# Editing a nanobody against an MmcQ/YjbR family protein

Target, an MmcQ/YjbR family DNA-binding protein from Acidobacteriota: MSLDRTRDFLLSLPRVEETLQWDNLVYWVLDKAVGGKMFAMMEPEPGGPHVAGFAVPADQFEPLLEIEGVRPAPYLARAQWVVVERWDVFTAAEWQHHLRAAHSRVEAKLPPRIQRLMELKQREYRVLVREKRAAAKSAGKK

Starting nanobody, numbered sequentially along the chain: QVQLVESGGGLVQPGRSLRLSCAASGYDDDDIGMAWYRQAPGKQRELVASIILGFFIKYADSVKGRFTISRDNGKNTVYLQMNSLKPEDTAVYYCNVDKDDYWGQGTQVTVSS

Predicted starting complex, target first:
Amino acid sequence: MSLDRTRDFLLSLPRVEETLQWDNLVYWVLDKAVGGKMFAMMEPEPGGPHVAGFAVPADQFEPLLEIEGVRPAPYLARAQWVVVERWDVFTAAEWQHHLRAAHSRVEAKLPPRIQRLMELKQREYRVLVREKRAAAKSAGKK
Amino acid sequence: QVQLVESGGGLVQPGRSLRLSCAASGYDDDDIGMAWYRQAPGKQRELVASIILGFFIKYADSVKGRFTISRDNGKNTVYLQMNSLKPEDTAVYYCNVDKDDYWGQGTQVTVSS
Repeated sequence: MSLDRTRDFLLSLPRVEETLQWDNLVYWVLDKAVGGKMFAMMEPEPGGPHVAGFAVPADQFEPLLEIEGVRPAPYLARAQWVVVERWDVFTAAEWQHHLRAAHSRVEAKLPPRIQRLMELKQREYRVLVREKRAAAKSAGKK
Repeated sequence: QVQLVESGGGLVQPGRSLRLSCAASGYDDDDIGMAWYRQAPGKQRELVASIILGFFIKYADSVKGRFTISRDNGKNTVYLQMNSLKPEDTAVYYCNVDKDDYWGQGTQVTVSS
């Protein structure tokens, strides 16, 4: 699976936001300003030790670590994440399965008030995000 | 609202070590990326190191192999271990959270004989 195809798939999932943070592509269930949470990341520059990482359902963490090229994400005791060394560790279907499962796991752990935002119509959601981003900027920046 | 407090700076001789700390409050800790920047007088602020979720770590070329960024699992604190310090490392060091424009007050590091 390629970086571009993986990006297109991630952006097709419900209420996914993409951010660029120190040259990493980061994927969120809902925008951070409304309480969204990360579920996946990709390293766009070639030659690094990993190509991607994602959140893992609890019952899949140990089975995934048995696969060559899949390693635990070392510093997050509360988030069970794995990192994947190469795109060819999984087929395209397997990548899509795991990334969809990461999205679902993170969505399911959101507080119920935040989970309900998944049900907004797109226009209502965009308005809320814009309002929350503006409020956060005013409160924290100056 | 976000608050960042840097500490651990000081005056040290070349070749010595310092450990900087950045305590953050007002965050949702689970998903923040954190970074150290530095700014010498008359120069632009530059990225020193960044860490997201413990596996996307990046360093400026000038500090690779000498500096280590880490995050405390039980606290909302990020560290910068600075070994083999050089006069060129003299700067105010700032911590920063994610793409938001939240900065601490900075901590001065001076490396001089």

All structures and outcomes here were computed by a prediction model rather than measured, so real binding may differ.

## CDR1 and CDR2 around target M38 and M41

Step 1, D31→R + G54→F, came out behind the starting design in the prediction. In CDR1, D31 had rested against target W28, K37 and M38 and hydrogen-bonded to the M38 backbone, whereas arginine only grazed M38, perhaps repelled by K37. The new CDR2 phenylalanine reached target Y75 and L76, evidently without compensating.

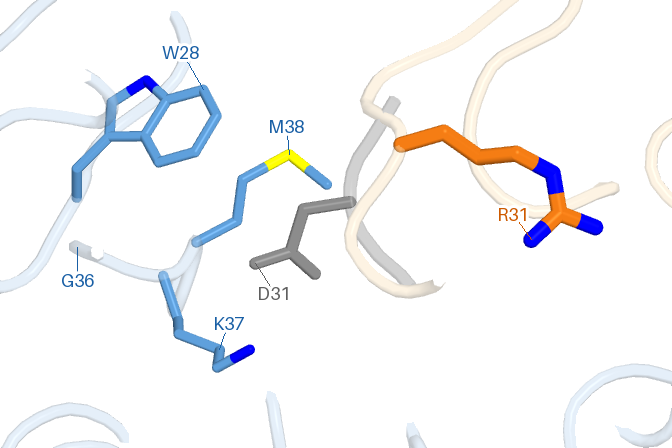
D31→R near target W28, K37 and M38, with the old side chain gray, the new one orange and target residues blue. Dashes in these pictures mark polar contacts in a single prediction; the text goes by what most predictions agree on, which may be fewer bonds.

Step 2, I52→M + D101→N, gave a better predicted binder and became the current lead. In CDR2, methionine kept isoleucine's contacts with target Q21, W22, N24 and M41, but traded M38 for V26. Its unbranched chain may have fitted this surface more easily. N101 in CDR3 made no lasting contact, though its contribution was not isolated.

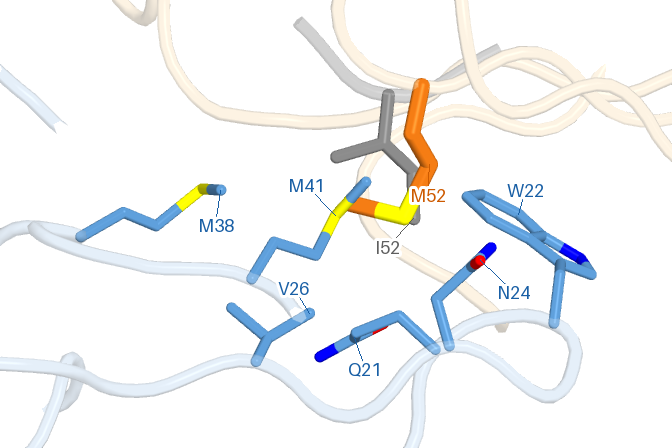
I52→M among target Q21, W22, N24, V26, M38 and M41.

With A35→Y + L53→W + F55→L in step 3, predicted binding was far weaker, and the model could not place the binder reliably. A35 in CDR1 had touched target W22, while in CDR2 L53 had met M41 and W81, and F55 had met H50, A73, P74 and V83. Crowding by the larger rings was a plausible cause.

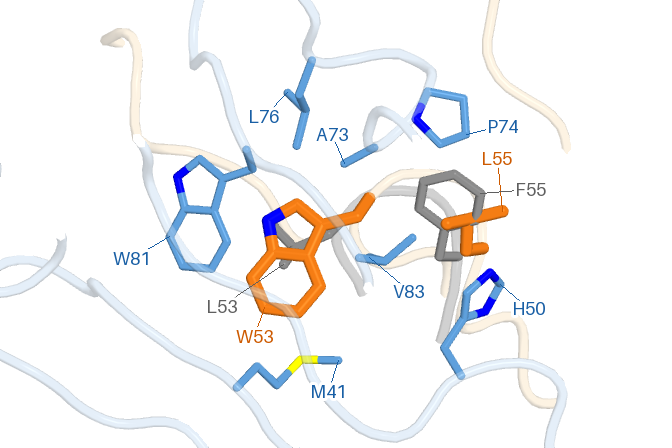
L53→W + F55→L near target M41, H50, P74, W81 and V83.

Step 4, I32→F, left predicted affinity about the same, and the current lead stayed. Both side chains only brushed target M38, so the CDR1 ring had found little extra surface to cover.

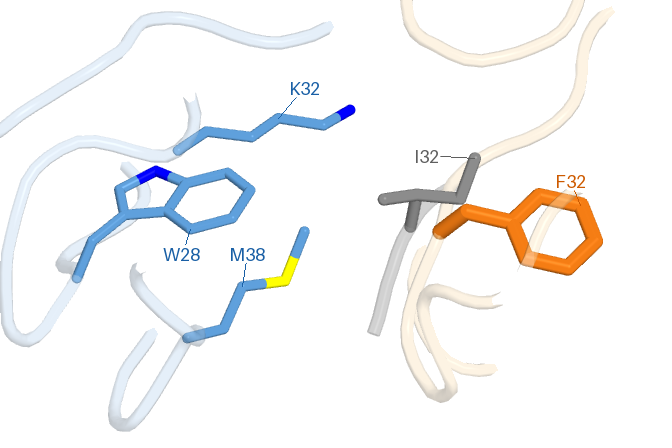
I32→F near target W28, K32 and M38.

## CDR2 and the surface near target E43

Step 5, K58→I, was far inferior by the score. This CDR2 lysine had lain against target D23 and formed a salt bridge with E43. Isoleucine touched target W22 instead, but could not pair with an acid. As the only edit, it strongly suggested that this patch favored a positive charge.

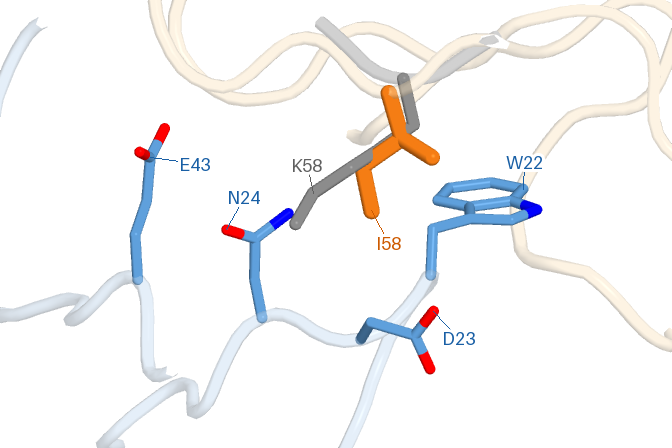
K58→I beside target W22, D23, N24 and E43.

Step 6, F55→H + F56→L, fell far behind in the prediction. In CDR2, F56 had spread across target M41, E43, H50, A52 and V83, and leucine retained only M41. Histidine at 55 kept target A73 and P74 but lost H50 and V83. The smaller pair probably left too much hydrophobic surface uncovered.

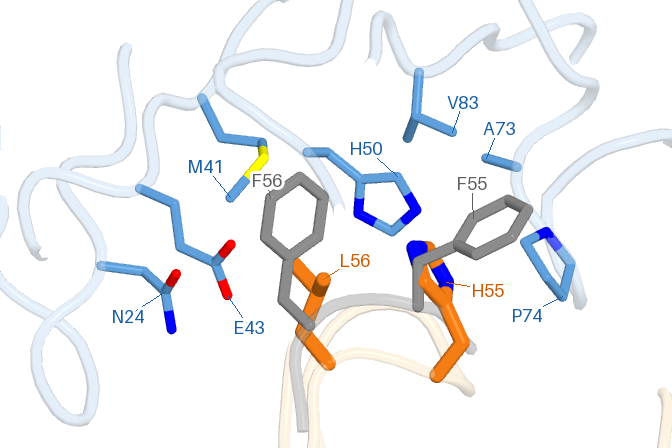
F55→H + F56→L near target M41, E43, H50, P74 and V83.

After D30→S + D31→P + L53→I + G54→R in step 7, predicted affinity was much lower, with no trustworthy binding arrangement. The edits removed the salt bridge from binder D30 to target R78 and replaced residues that had touched target M38, M41 and W81. Adding proline and removing glycine could also have distorted CDR1 and CDR2, but the cause remained unresolved.

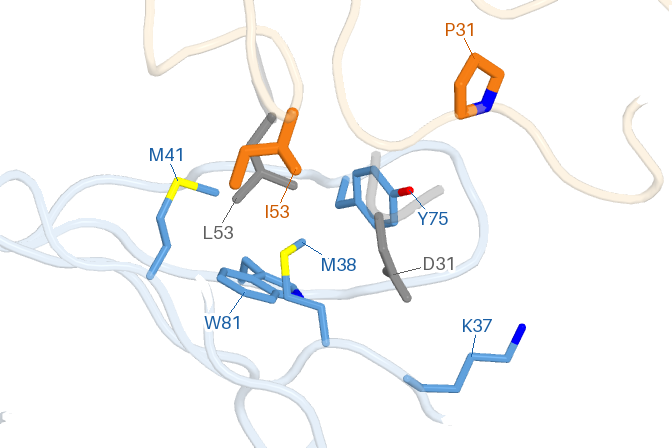
D31→P + L53→I near target K37, M38, M41 and W81.

## CDR3, CDR2 and the region around target W22

Step 8, I32→M + G54→F + D98→V, came out roughly level in the prediction and was not kept. In CDR3, valine exchanged a salt bridge with target K32 for contacts with Q21, W22 and M38. Binder M32 reached target M38 and W81, and F54 met P74 and made a backbone hydrogen bond with Y75. These gains may have been offset by the lost bridge and by binder K99 approaching the similarly charged target K37.

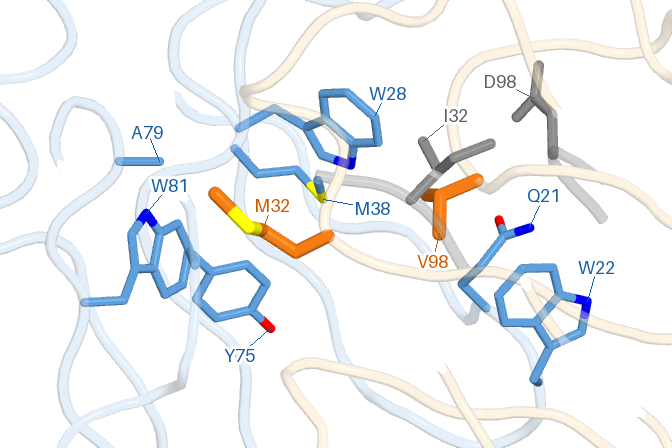
I32→M + D98→V near target Q21, W22, M38 and W81.

Predicted binding was stronger with K99→Q in step 9, which became the current lead. Like lysine, this CDR3 glutamine lay against target Q21 and W22, but it added a hydrogen bond to the W22 backbone. A neutral amide probably also suited the neighborhood of target K32 and K37. Elsewhere, binder I32 gained contacts with target Y75 and W81.

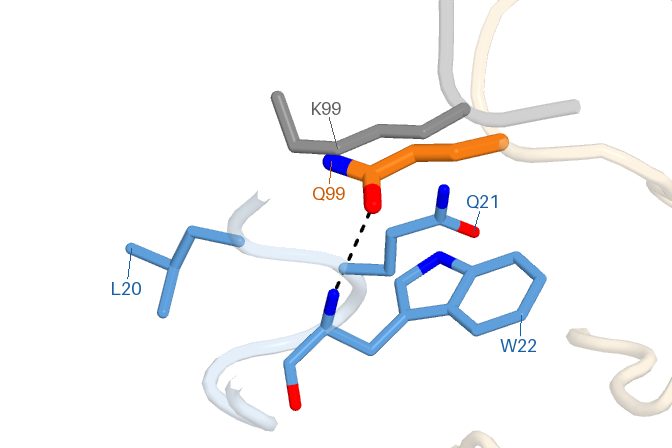
K99→Q beside target L20, Q21 and W22.

Step 10, I32→M + M52→I, produced a poorer predicted binder. Methionine in CDR1 lost isoleucine's hold on target M38, Y75 and W81, while the restored I52 kept methionine's partners and added M38. The contacts therefore pointed toward position 32, although the same edit had made contacts in step 8.

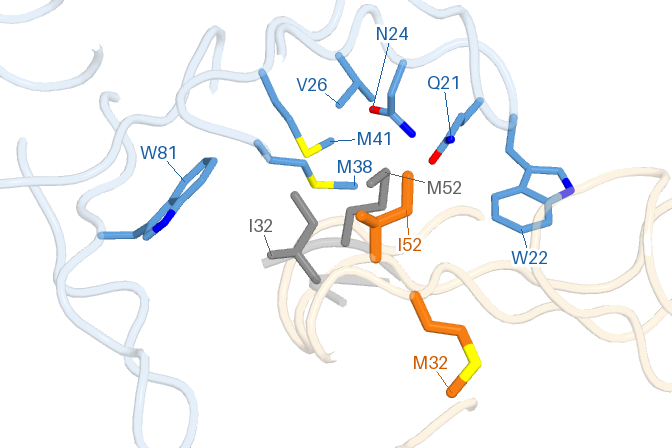
I32→M + M52→I near target W22, M38, M41 and W81.

In step 11, D29→E + D30→Y + M52→L + K58→R came out far behind in the prediction. In CDR1, E29 paired with target R78 and Y30 hydrogen-bonded to it, but the D30 salt bridge to target K37 disappeared. In CDR2, leucine lost methionine's contacts with target Q21 and W22. Arginine preserved the bridge to target E43, making the other changes likelier causes.

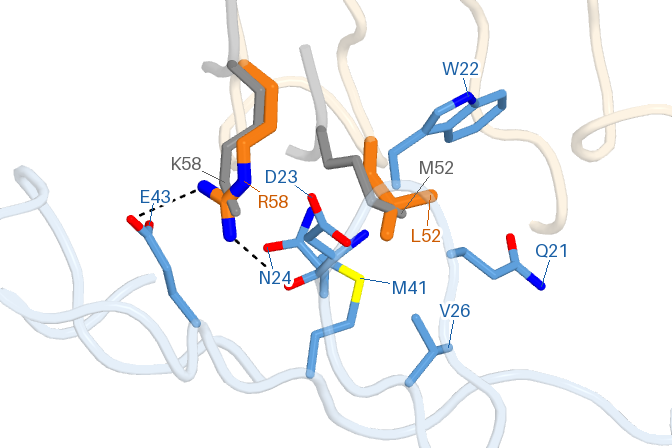
M52→L + K58→R near target Q21, W22, D23, M41 and E43.

## The three loops around target M38, W81 and V83

Step 12, D30→E + L53→K + G54→K, made predicted binding much weaker and shifted the nanobody on the target. L53 had nestled against target M41, A73, W81 and V83, while lysine reached only M38 and W81, probably because charge suited that greasy patch poorly. Binder E30 lost the bridge to target K37, and K54 merely skimmed P74 and Y75.

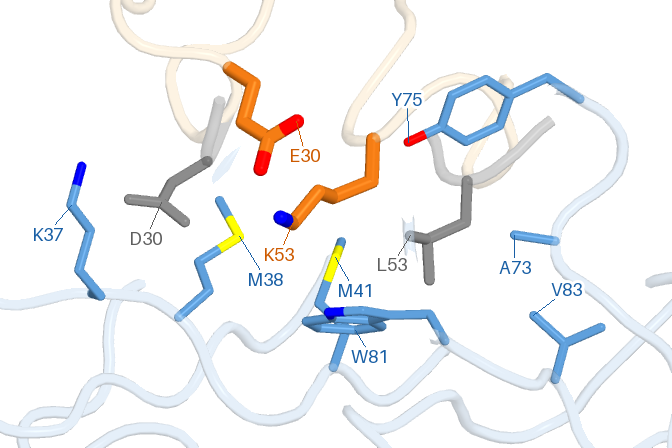
D30→E + L53→K near target K37, M38, M41, W81 and V83.

Step 13, I32→F + M34→R + F55→S + D98→F, was superior by the score and became the current lead. F98 gave up the salt bridge to target K32 to cover Q21, W22, V26, W28 and M38, a largely hydrophobic surface suited to a ring. F32 met target M38, L76 and W81, while R34, also in CDR1, only grazed W22, as methionine had. Serine replaced the broad contacts of F55 with a hydrogen bond to target H50. F98 looked the likeliest contributor, but was never tested alone.

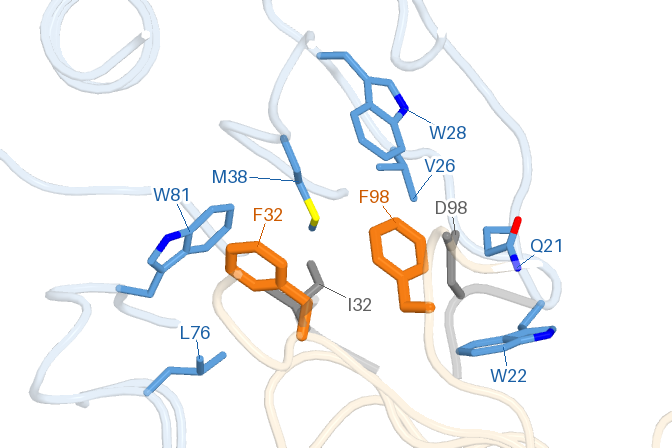
I32→F + D98→F near target W22, V26, W28, M38, L76 and W81.

Predicted affinity was lower after step 14, D29→F + D31→N + R34→M, all in CDR1. Phenylalanine lost the D29 salt bridge to target K37 and found no stable partner, and binder F98 slipped off target M38. These losses may have outweighed new hydrogen bonds from N31 to the target backbone at G36 and M38. Position 34 stayed peripheral.

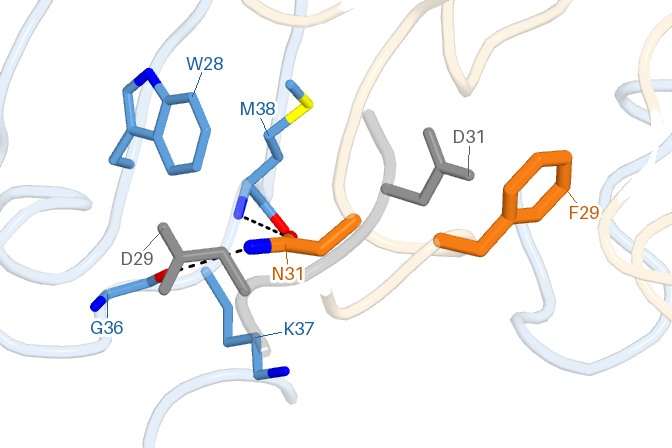
D29→F + D31→N near target W28, G36, K37 and M38, with the old binder overlaid on the new pose.

## CDR2 around target H50

Step 15, S55→M + F56→L, gave a poorer predicted binder. Methionine replaced serine's hydrogen bond with nonpolar contacts at target H50, R71 and V83. Leucine kept target M41 and H50 but lost E43, V51, A52 and V83, again suggesting that it could not replace the flat ring.

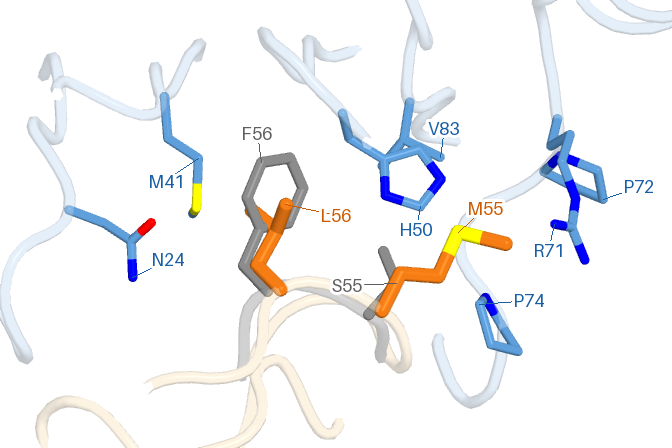
S55→M + F56→L near target M41, H50, R71 and V83.

Step 16, D30→L + F32→L + F56→L + N101→S, was far inferior by the score. L56 reached only target M41, E43 and P49. In CDR1, L32 lost target W81 and L30 left A79, while S101 in CDR3 hardly engaged the target. Shrinking both aromatic side chains probably loosened the fit.

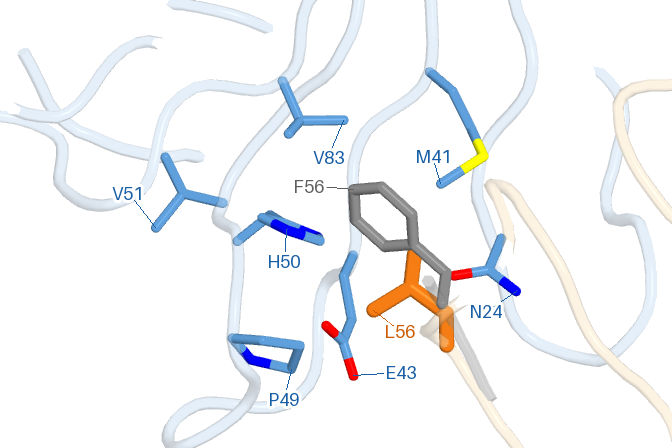
F56→L near target M41, E43, P49, H50 and V83.

Step 17, S55→Y + D100→T + N101→D, came out ahead in the prediction and was kept. Tyrosine replaced serine's hydrogen bond by lying against target H50, R71 and V83, much as methionine had, but this time with F56 intact. Binder D29 paired with target R78, and D30 hydrogen-bonded to the nearby backbone, though step 15 had shown this too. Neither edited CDR3 residue held a steady contact, so the ring was a plausible but unproven source of the gain.

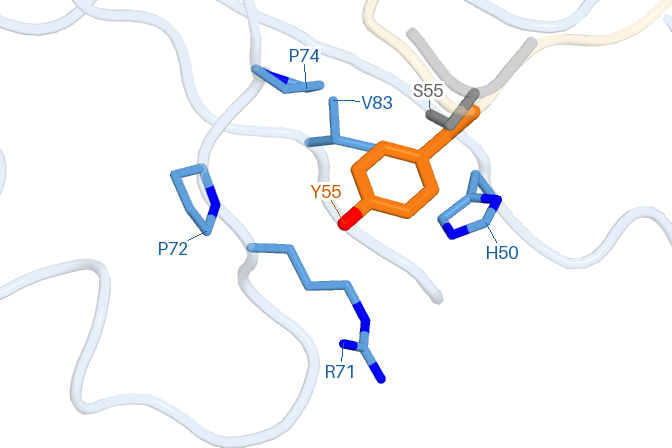
S55→Y beside target H50, R71, P74 and V83.

## The whole interface

That design was the best overall and a far better predicted binder than the start, with a confidently modelled interface. It carried I32→F + M34→R + I52→M + F55→Y + D98→F + K99→Q + D100→T, with position 101 back at aspartate.

Final sequence: QVQLVESGGGLVQPGRSLRLSCAASGYDDDDFGRAWYRQAPGKQRELVASIMLGYFIKYADSVKGRFTISRDNGKNTVYLQMNSLKPEDTAVYYCNVFQTDYWGQGTQVTVSS

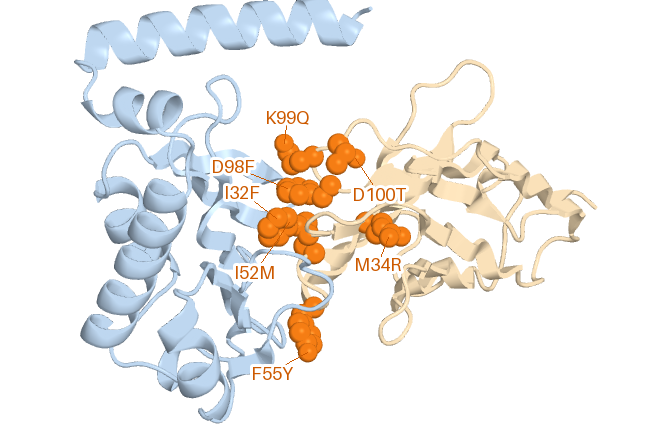
The final complex, with the target pale blue, the binder pale orange and side chains that differ from the start as orange spheres.

The predictions favored a hydrophobic CDR2: M52 against target W22 and M41, L53 against M41, A73, W81 and V83, and F56 spanning M41, H50 and V83. Position 55 was more flexible, with tyrosine in the best design. Binder F32 and F98 added rings around target M38, though both were adopted as part of a group. Target W22 was also enclosed by binder A35 and framework Y37 and L47.

Around this core, the predictions favored specific polar partners. Single edits supported a positive charge at binder position 58, facing target D23 and E43, and glutamine over lysine at 99, which ended up hydrogen-bonded to target Q21 and K32. The CDR1 aspartates at 29 to 31 met the target loop from Y75 to A79, including the basic R78.

The clearest thing to avoid was a hydrophobic replacement for binder K58. Designs that shrank F56 to leucine, replaced L53 or altered the CDR1 aspartates also consistently had weaker predicted binding, although those edits always came with others.